Substitutions in a minibinder against phage antitermination protein Q

A tryptophan on a helix near the start of the chain marks the binding site on phage antitermination protein Q from Moraxellaceae. Beside it runs a loop bearing an aspartate and a tyrosine, and nearby helices contribute leucines and methionines.

Target sequence: MIDILEEWGKWSRHDWGSYSSPLYHLMRAHNPDFRTGDAYAPDITDDEAMRVSAIVCDLARHNKVLAEVLKRRYINNMSLRQISRYYLTPLEYPAQASLSWHDKNKKRVHPQVTARLLEEAEKYVRSRL

Starting binder, 63 residues: PTLVERIAPMNPREVGQAVQALLTKDAGEDAPKIDVEEVEKYSPEEFRKFRKFAVYLALFIAN

Computed backbone of the complex, before any changes:
């Protein structure tokens, strides 16, 4: 069963060339964690992936947080816990940025909130395919 | 139309200019410089990857 959002994530990470490629070096300059050589080639066409990307850009105009959660889940392969910790918690509680994550007094966005936001983002995109 | 929709039909020169604009929006004067004349010489496969890079930048820098 093909999941177009998982394939879009693969597409976004796949086929950026070798270490000698000028494109690879530009990508690394903007995202040091970006990697080439995803083990699994995408099972969608460029046109299909670009359509998903266009809908995600439209989602970002409508609700930036939803688009950001979707991109982190599917392109960066972040778990709900990681998105909660590294994106949503700093966004919701910016005054706590200096606190250790292990500080028992730190307020956090629960992964269930992230799951609901992701579900909403997924519905937005899937309904417009 | 979204930036991605605008990128899709662009020729190599146009994509090179769009990439430069996005990089400059992100990094200002420190942005890498795109050699548009070299982009115009890309093979079809090189251009496909470069346009894909432009879409990536649109997703992460625009908006």
């Amino acid at each position: 069963m093909i999941d177009i959002l998982e394939e879009w994530g693969k597409w976004s990470r796949h086929d950026w060339g070798s270490y000698s490629s000028p494109l690879y070096h530009l990508m690394r300059a903007h995202n040091p964690d970006f990697r080439t050589g995803d083990a699994y080639a995408p099972d969608i066409t460029d046109d299909e992936a670009m359509r998903v990307s266009a809908i995600v850009c439209d989602l970002a105009r409508h609700n930036k947080v939803l688009a950001e959660v979707l991109k982190r889940r599917y392109i960066n392969n972040m778990s709900l816990r990681q998105i909660s910790r590294y994106y949503l918690t700093p966004l919701e509680y910016p005054a706590q940025a200096s606190l250790s994550w292990h500080d028992k007094n730190k307020k956090r966005v629960h992964p269930q909130v992230t799951a609901r936001l992701l579900e909403e983002a997924e519905k937005y995109v899937r309904s417009r395919l | 139309p979204t930036l991605v929709e605008r990128i899709a039909p662009m020729n190599p020169r146009e994509v090179g200019q769009a990439v430069q604009a996005l990089l400059t929006k992100d990094a200002g004067e420190d942005a890498p410089k795109i050699d548009v004349e070299e982009v115009e010489k890309y093979s079809p496969e090189e251009f496909r990857k470069f346009r894909k890079f432009a879409v990536y930048l649109a997703l992460f820098i625009a908006n």

All structures and effects on binding described here are computed estimates, untested by experiment. Each design alters the binder of the best design so far, and its substitutions carry forward only where stated.

The first design changes Lys49, which forms a salt bridge with target Asp15, to Tyr. Modeling suggests that the binder loses affinity. The tyrosine hydrogen-bonds to target Asp15 and touches target Tyr19, but binder Arg48 also loses its bridge to the aspartate. A neutral ring probably compensates poorly for those charge pairs.

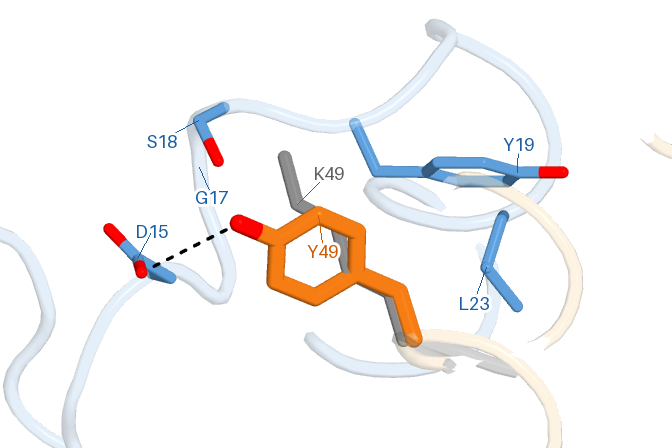
Lys49 to Tyr near target Asp15 and Tyr19, with the old side chain gray, the new one orange and target residues blue. Dashes in these pictures mark polar contacts in a single prediction; the discussion ignores those that don't recur across predictions.

Next come Phe53 to Leu and Tyr56 to Ile, on the binder's fourth helix. Both rings touch target Trp16 and Met27, and Tyr56 hydrogen-bonds to target Asn31. The binder is predicted to bind more tightly, and both substitutions are kept. Leu53 meets target Trp16 and Leu23, while Ile56 newly reaches target Trp11 and Ser12. Smaller hydrophobic side chains may seat the helix better, though neither can be credited alone.

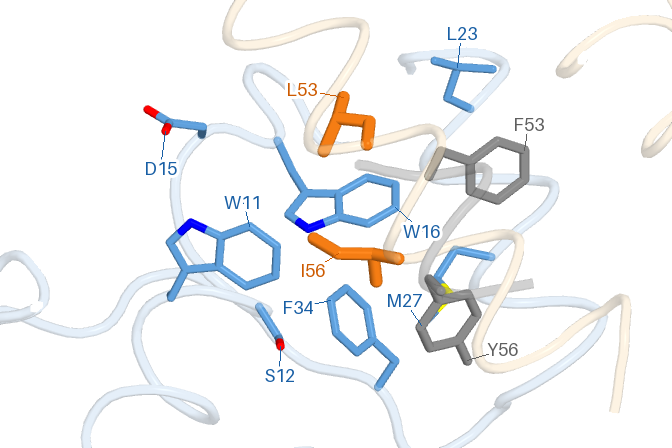
Phe53 to Leu and Tyr56 to Ile near target Trp11, Trp16 and Leu23.

Arg48 to Tyr and Lys49 to Val replace two residues contacting target Asp15, with the arginine also bridging to target Asp46. The modeled interaction is greatly undermined. Tyr48 hydrogen-bonds to target Asp46 and Val49 touches target Tyr19, but this acidic patch seems to prefer positive partners.

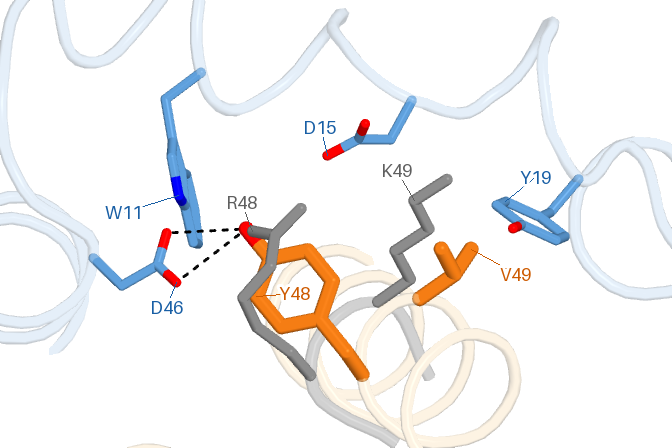
Arg48 to Tyr and Lys49 to Val near target Asp15, Tyr19 and Asp46.

Another design combines Lys52 to Tyr, Leu53 to Ile and Phe60 to Lys. Lys52 hydrogen-bonds to the backbone of target Trp11 and His14, Leu53 touches target Trp16 and Leu23, and Phe60 rests against target Met27, Asn31, Lys71 and Ile75. The model suggests far looser binding. No reliable arrangement of the complex emerges, so the cause cannot be traced.

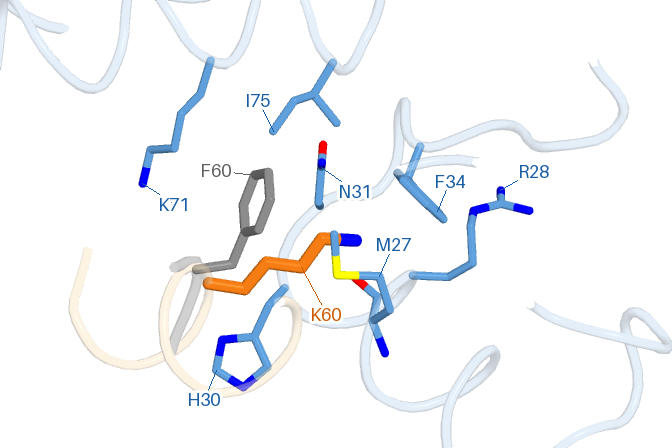
Phe60 to Lys, laid onto the earlier design's pose, near target Met27, Lys71 and Ile75.

Ala21 to Ser, Asp26 to Tyr and Leu53 to Tyr follow. Ala21 has no lasting contact, Asp26 hydrogen-bonds to target His30, and Leu53 lies against target Trp16 and Leu23. Predicted affinity falls. Tyr26 lacks that hydrogen bond, and although Tyr53 bonds to the backbone of target Asp15, binder Arg48 and Lys52 lose their bridges to that aspartate. These losses may outweigh the gain.

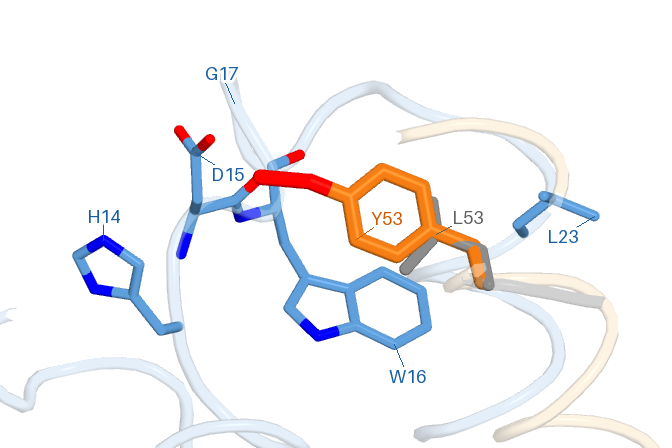
Leu53 to Tyr near target Asp15, Trp16 and Leu23.

Val4 to Arg, Arg48 to Tyr and Phe60 to Val alter separate patches. Val4 touches target Ser53, Ala54 and Cys57, Arg48 pairs with target Asp15 and Asp46, and Phe60 reaches target Ile75. The binder is expected to bind much less tightly. Its placement becomes uncertain, leaving no dependable contacts to interpret.

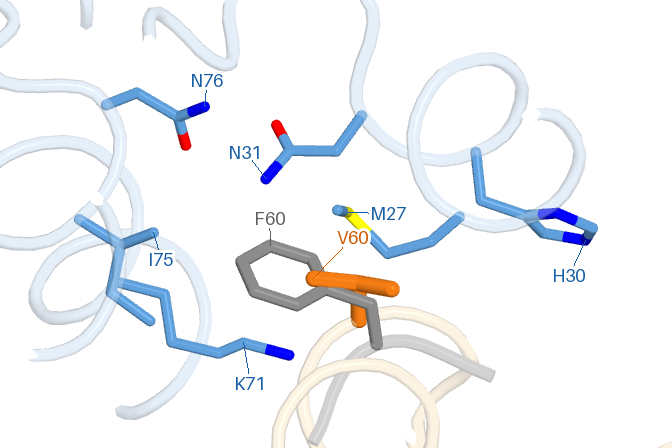
Phe60 to Val near target Met27, Lys71 and Ile75.

Phe60 to Leu, made alone, removes the ring lying against target Met27, Asn31, Lys71 and Ile75. The computed interaction is weakened. Leu60 meets target His30 instead, making a backbone hydrogen bond, and binder Leu57 loses target Trp16 and Leu26. In this setting, leucine apparently fails to occupy the ring's place.

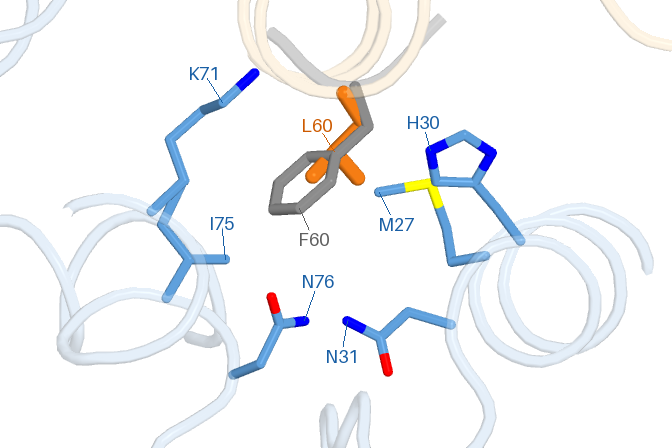
Phe60 to Leu near target His30, Lys71 and Ile75.

Glu5 to Arg and Lys52 to Pro now accompany Phe60 to Leu. Glu5 touches target Ala54, Lys52 holds the target backbone, and Phe60 sits by target Ile75. Modeling points to much looser binding and yields no trustworthy placement. Proline cannot make lysine's hydrogen bonds and tends to break helices, making it a plausible but unproven cause.

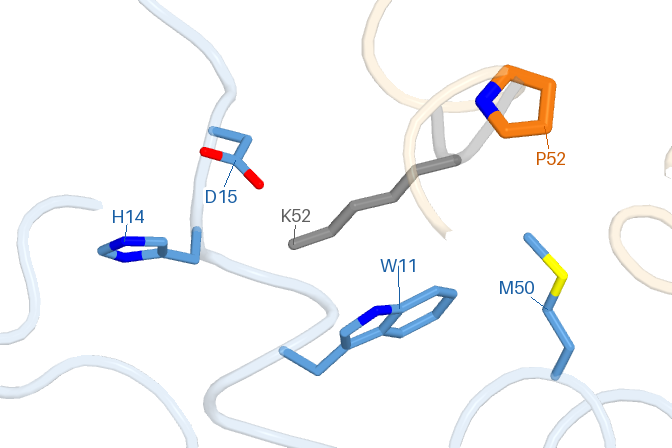
Lys52 to Pro, laid onto the earlier design's pose, near target Trp11 and His14.

The next design joins Thr2 to Ser and Tyr42 to Phe with Phe60 to Leu. Thr2 touches target Cys57, Tyr42 has no persistent contact, and Phe60 spans target Met27 and Ile75. Modeling suggests a gain in affinity, and all three carry forward. Ser2 keeps its contact, Leu60 retains target Ile75, and binder Phe42, Ile34 and Glu38 all engage target Tyr19. Since Leu60 alone was unfavorable, the benefit probably depends on its companions, perhaps through this new cluster.

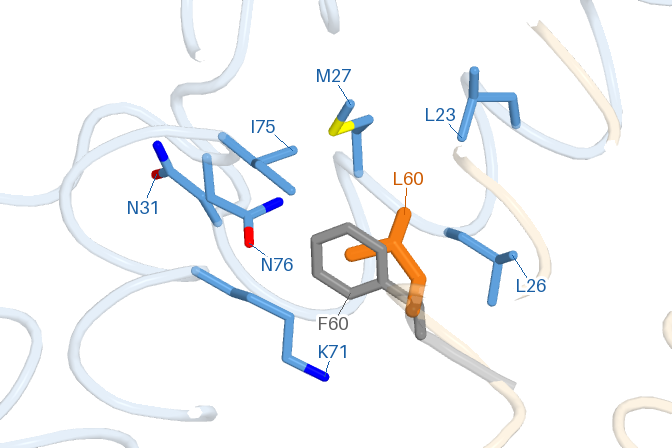
Phe60 to Leu near target Met27, Lys71 and Ile75.

Asp26 to Leu, Val55 to Tyr and Ile61 to Val come together. Asp26 grazes target Leu26, Ile61 rests against it, and Val55 contacts target Trp11 and Met50. The binder is predicted to bind far less tightly. The new leucine and tyrosine keep their predecessors' partners, but Val61 loses steady contact and binder Ile56 leaves target Trp11. Both shortening at 61 and crowding at 55 could contribute.

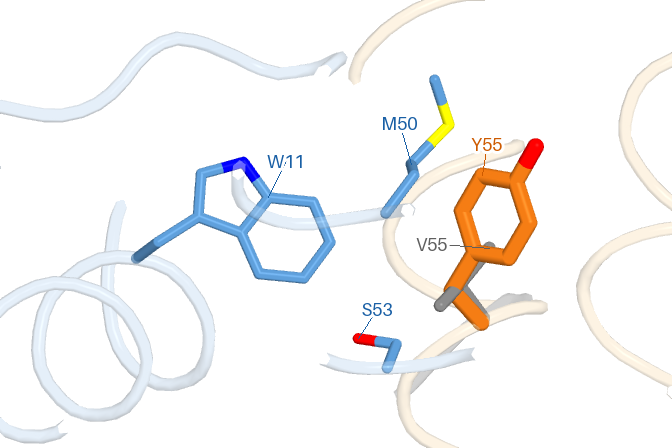
Val55 to Tyr near target Trp11, Met50 and Ser53.

Lys52 to Tyr and Ile56 to Thr change two residues that lean on target Trp11. The modeled interaction is severely undermined, and the binder cannot be placed with confidence. Losing lysine's bonds to the target backbone while making a hydrophobic contact more polar may be responsible.

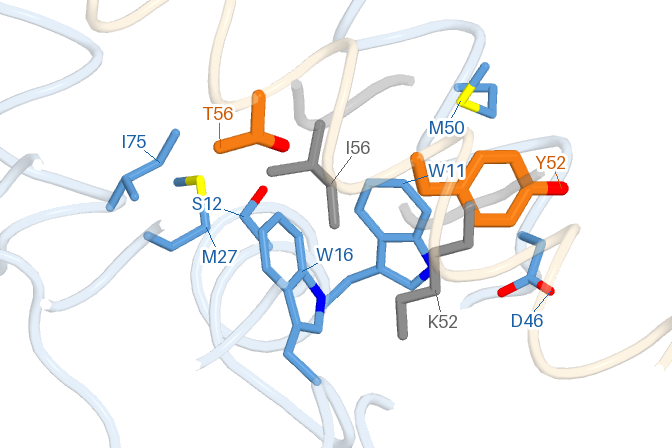
Lys52 to Tyr and Ile56 to Thr near target Trp11 and Ser12.

Glu38 to Lys reverses the charge of a third-helix residue that hydrogen-bonds to target Tyr19. The modeled complex suggests tighter binding, and the substitution is kept. Lys38 only brushes that tyrosine, which now makes a backbone hydrogen bond with binder Asp35, while binder Phe42 moves to target Ser18. The benefit seems indirect, arising as neighbors rearrange.

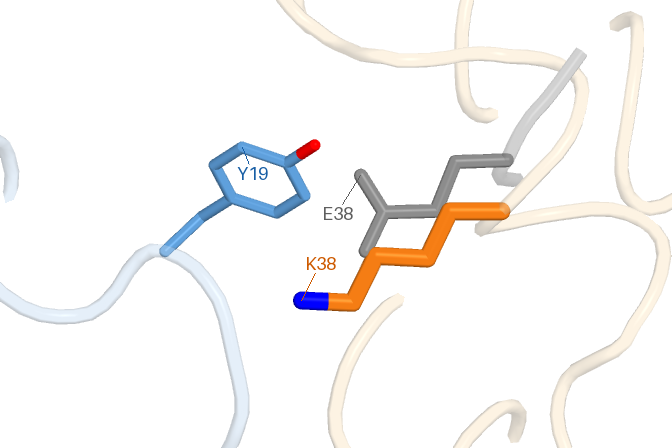
Glu38 to Lys beside target Tyr19.

Glu5 to Asp and Phe50 to Met alter contacts with target Ala54 and Tyr19, respectively. The binder loses affinity in the model. Asp5 scarcely reaches its partner, and although Met50 still meets the tyrosine, binder Phe42 and Leu57 lose target Ser18 and Leu23, respectively. Either the shorter acid or the missing ring could loosen the fit.

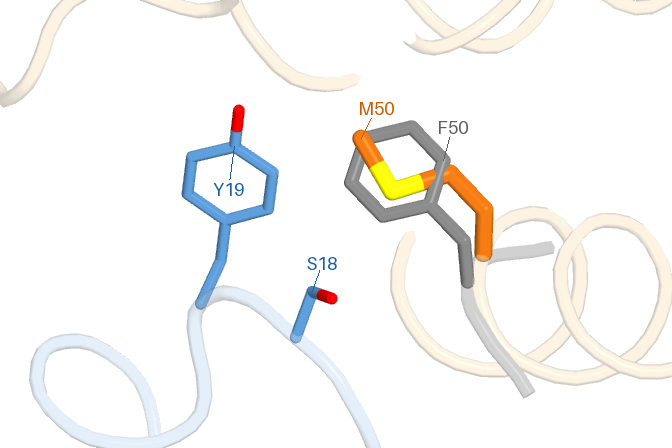
Phe50 to Met near target Ser18 and Tyr19.

Val55 to Tyr, now alone, enlarges the residue touching target Trp11 and Met50. The binder is expected to bind much less tightly. Tyr55 keeps only the methionine contact, and binder Leu59 loses target Ser53. The space seems too small for a ring, consistent with the earlier design containing Tyr55.

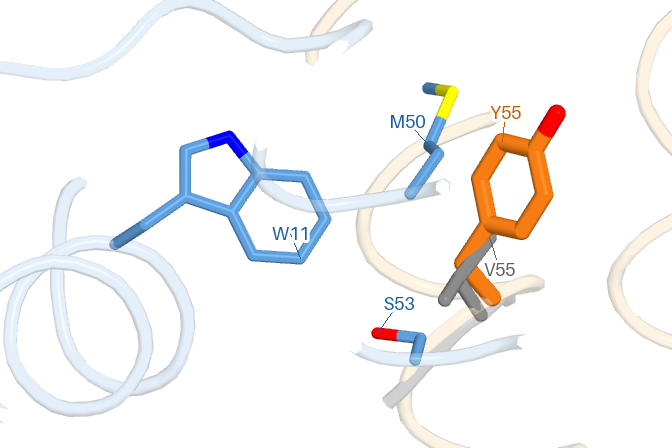
Val55 to Tyr beside target Trp11, Met50 and Ser53.

Glu45 to Gln, Lys52 to Gly and Leu53 to Glu follow. Glu45 sits near the like charge of target Asp15, Lys52 bonds to the target backbone, and Leu53 touches target Leu23. The computed interaction is weakened. The binder shifts, Gly52 hardly reaches target Trp11, and Glu53 hydrogen-bonds to target Ser21. New contacts and reduced repulsion apparently fail to repay the loss of the original fit.

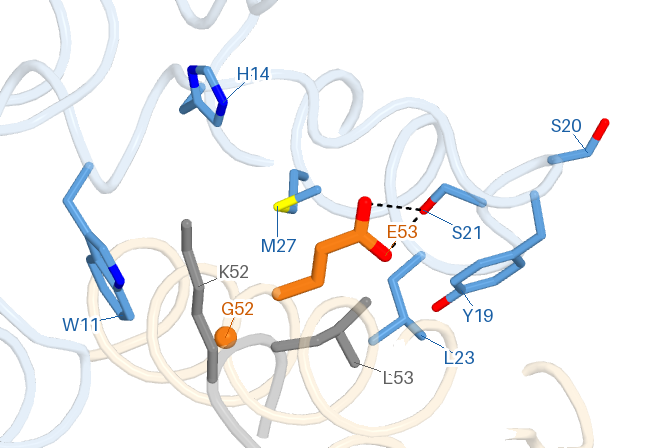
Lys52 to Gly and Leu53 to Glu near target Trp11, Ser21 and Leu23.

Ile61 to Tyr replaces a side chain resting on target Leu26. The model suggests far looser binding. Like valine before it, tyrosine makes no lasting contact here, so isoleucine's particular size and shape probably matter.

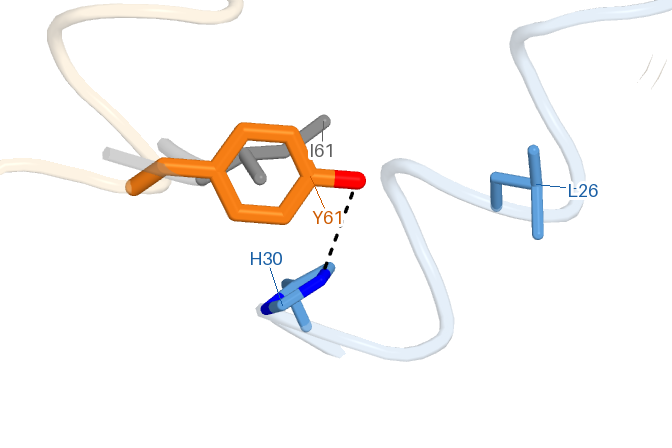
Ile61 to Tyr near target Leu26 and His30.

Glu5 to Tyr changes the first-helix residue touching target Ala54. Modeling suggests about the same affinity, so Glu5 stays. The tyrosine reaches target Cys57 and hydrogen-bonds to target Asp58, while binder Ser2 loses the cysteine. These changes may offset each other, as added contacts need not add affinity.

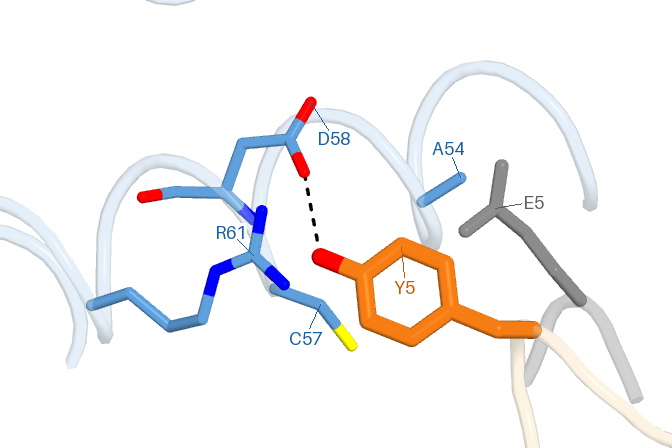
Glu5 to Tyr near target Ala54, Cys57 and Asp58.

The best design overall carries Thr2 to Ser, Glu38 to Lys, Tyr42 to Phe, Phe53 to Leu, Tyr56 to Ile and Phe60 to Leu. It is predicted to bind far more tightly than the starting binder, with a confidently modeled interface.

Final sequence: PSLVERIAPMNPREVGQAVQALLTKDAGEDAPKIDVEKVEKFSPEEFRKFRKLAVILALLIAN

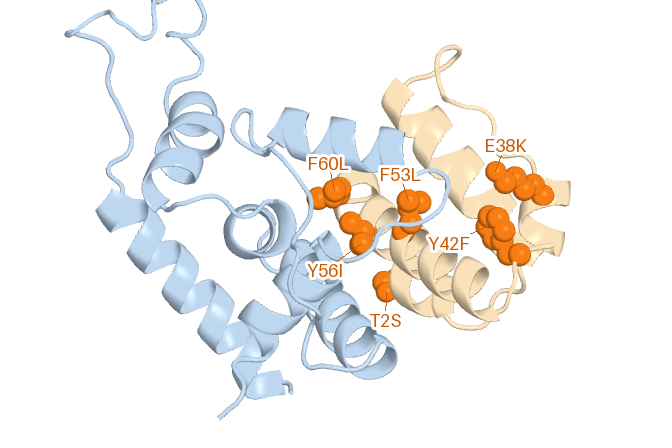
The final complex, with the target pale blue, the binder pale orange and substituted side chains as orange spheres.

The predictions favor an interface carried by the binder's fourth helix. Positive side chains at 48 and 49 pair with target Asp46 and Asp15, and lysine at 52 bonds to the backbone of target Trp11 and His14. Branched hydrophobic residues complete that face: Val55 and Ile56 against target Trp11, Leu53 against target Leu23, and Ile61 against target Leu26. Binder Ile34, Asp35, Phe42 and Phe50 add hydrophobic contacts and a backbone hydrogen bond around target Ser18 and Tyr19, where lysine is preferred to glutamate at binder position 38.

The models disfavor tyrosine at binder positions 49, 55 and 61, and accept Leu60 only alongside certain other substitutions. Replacing Arg48 or Lys52 also looks unfavorable, although neither is changed on its own.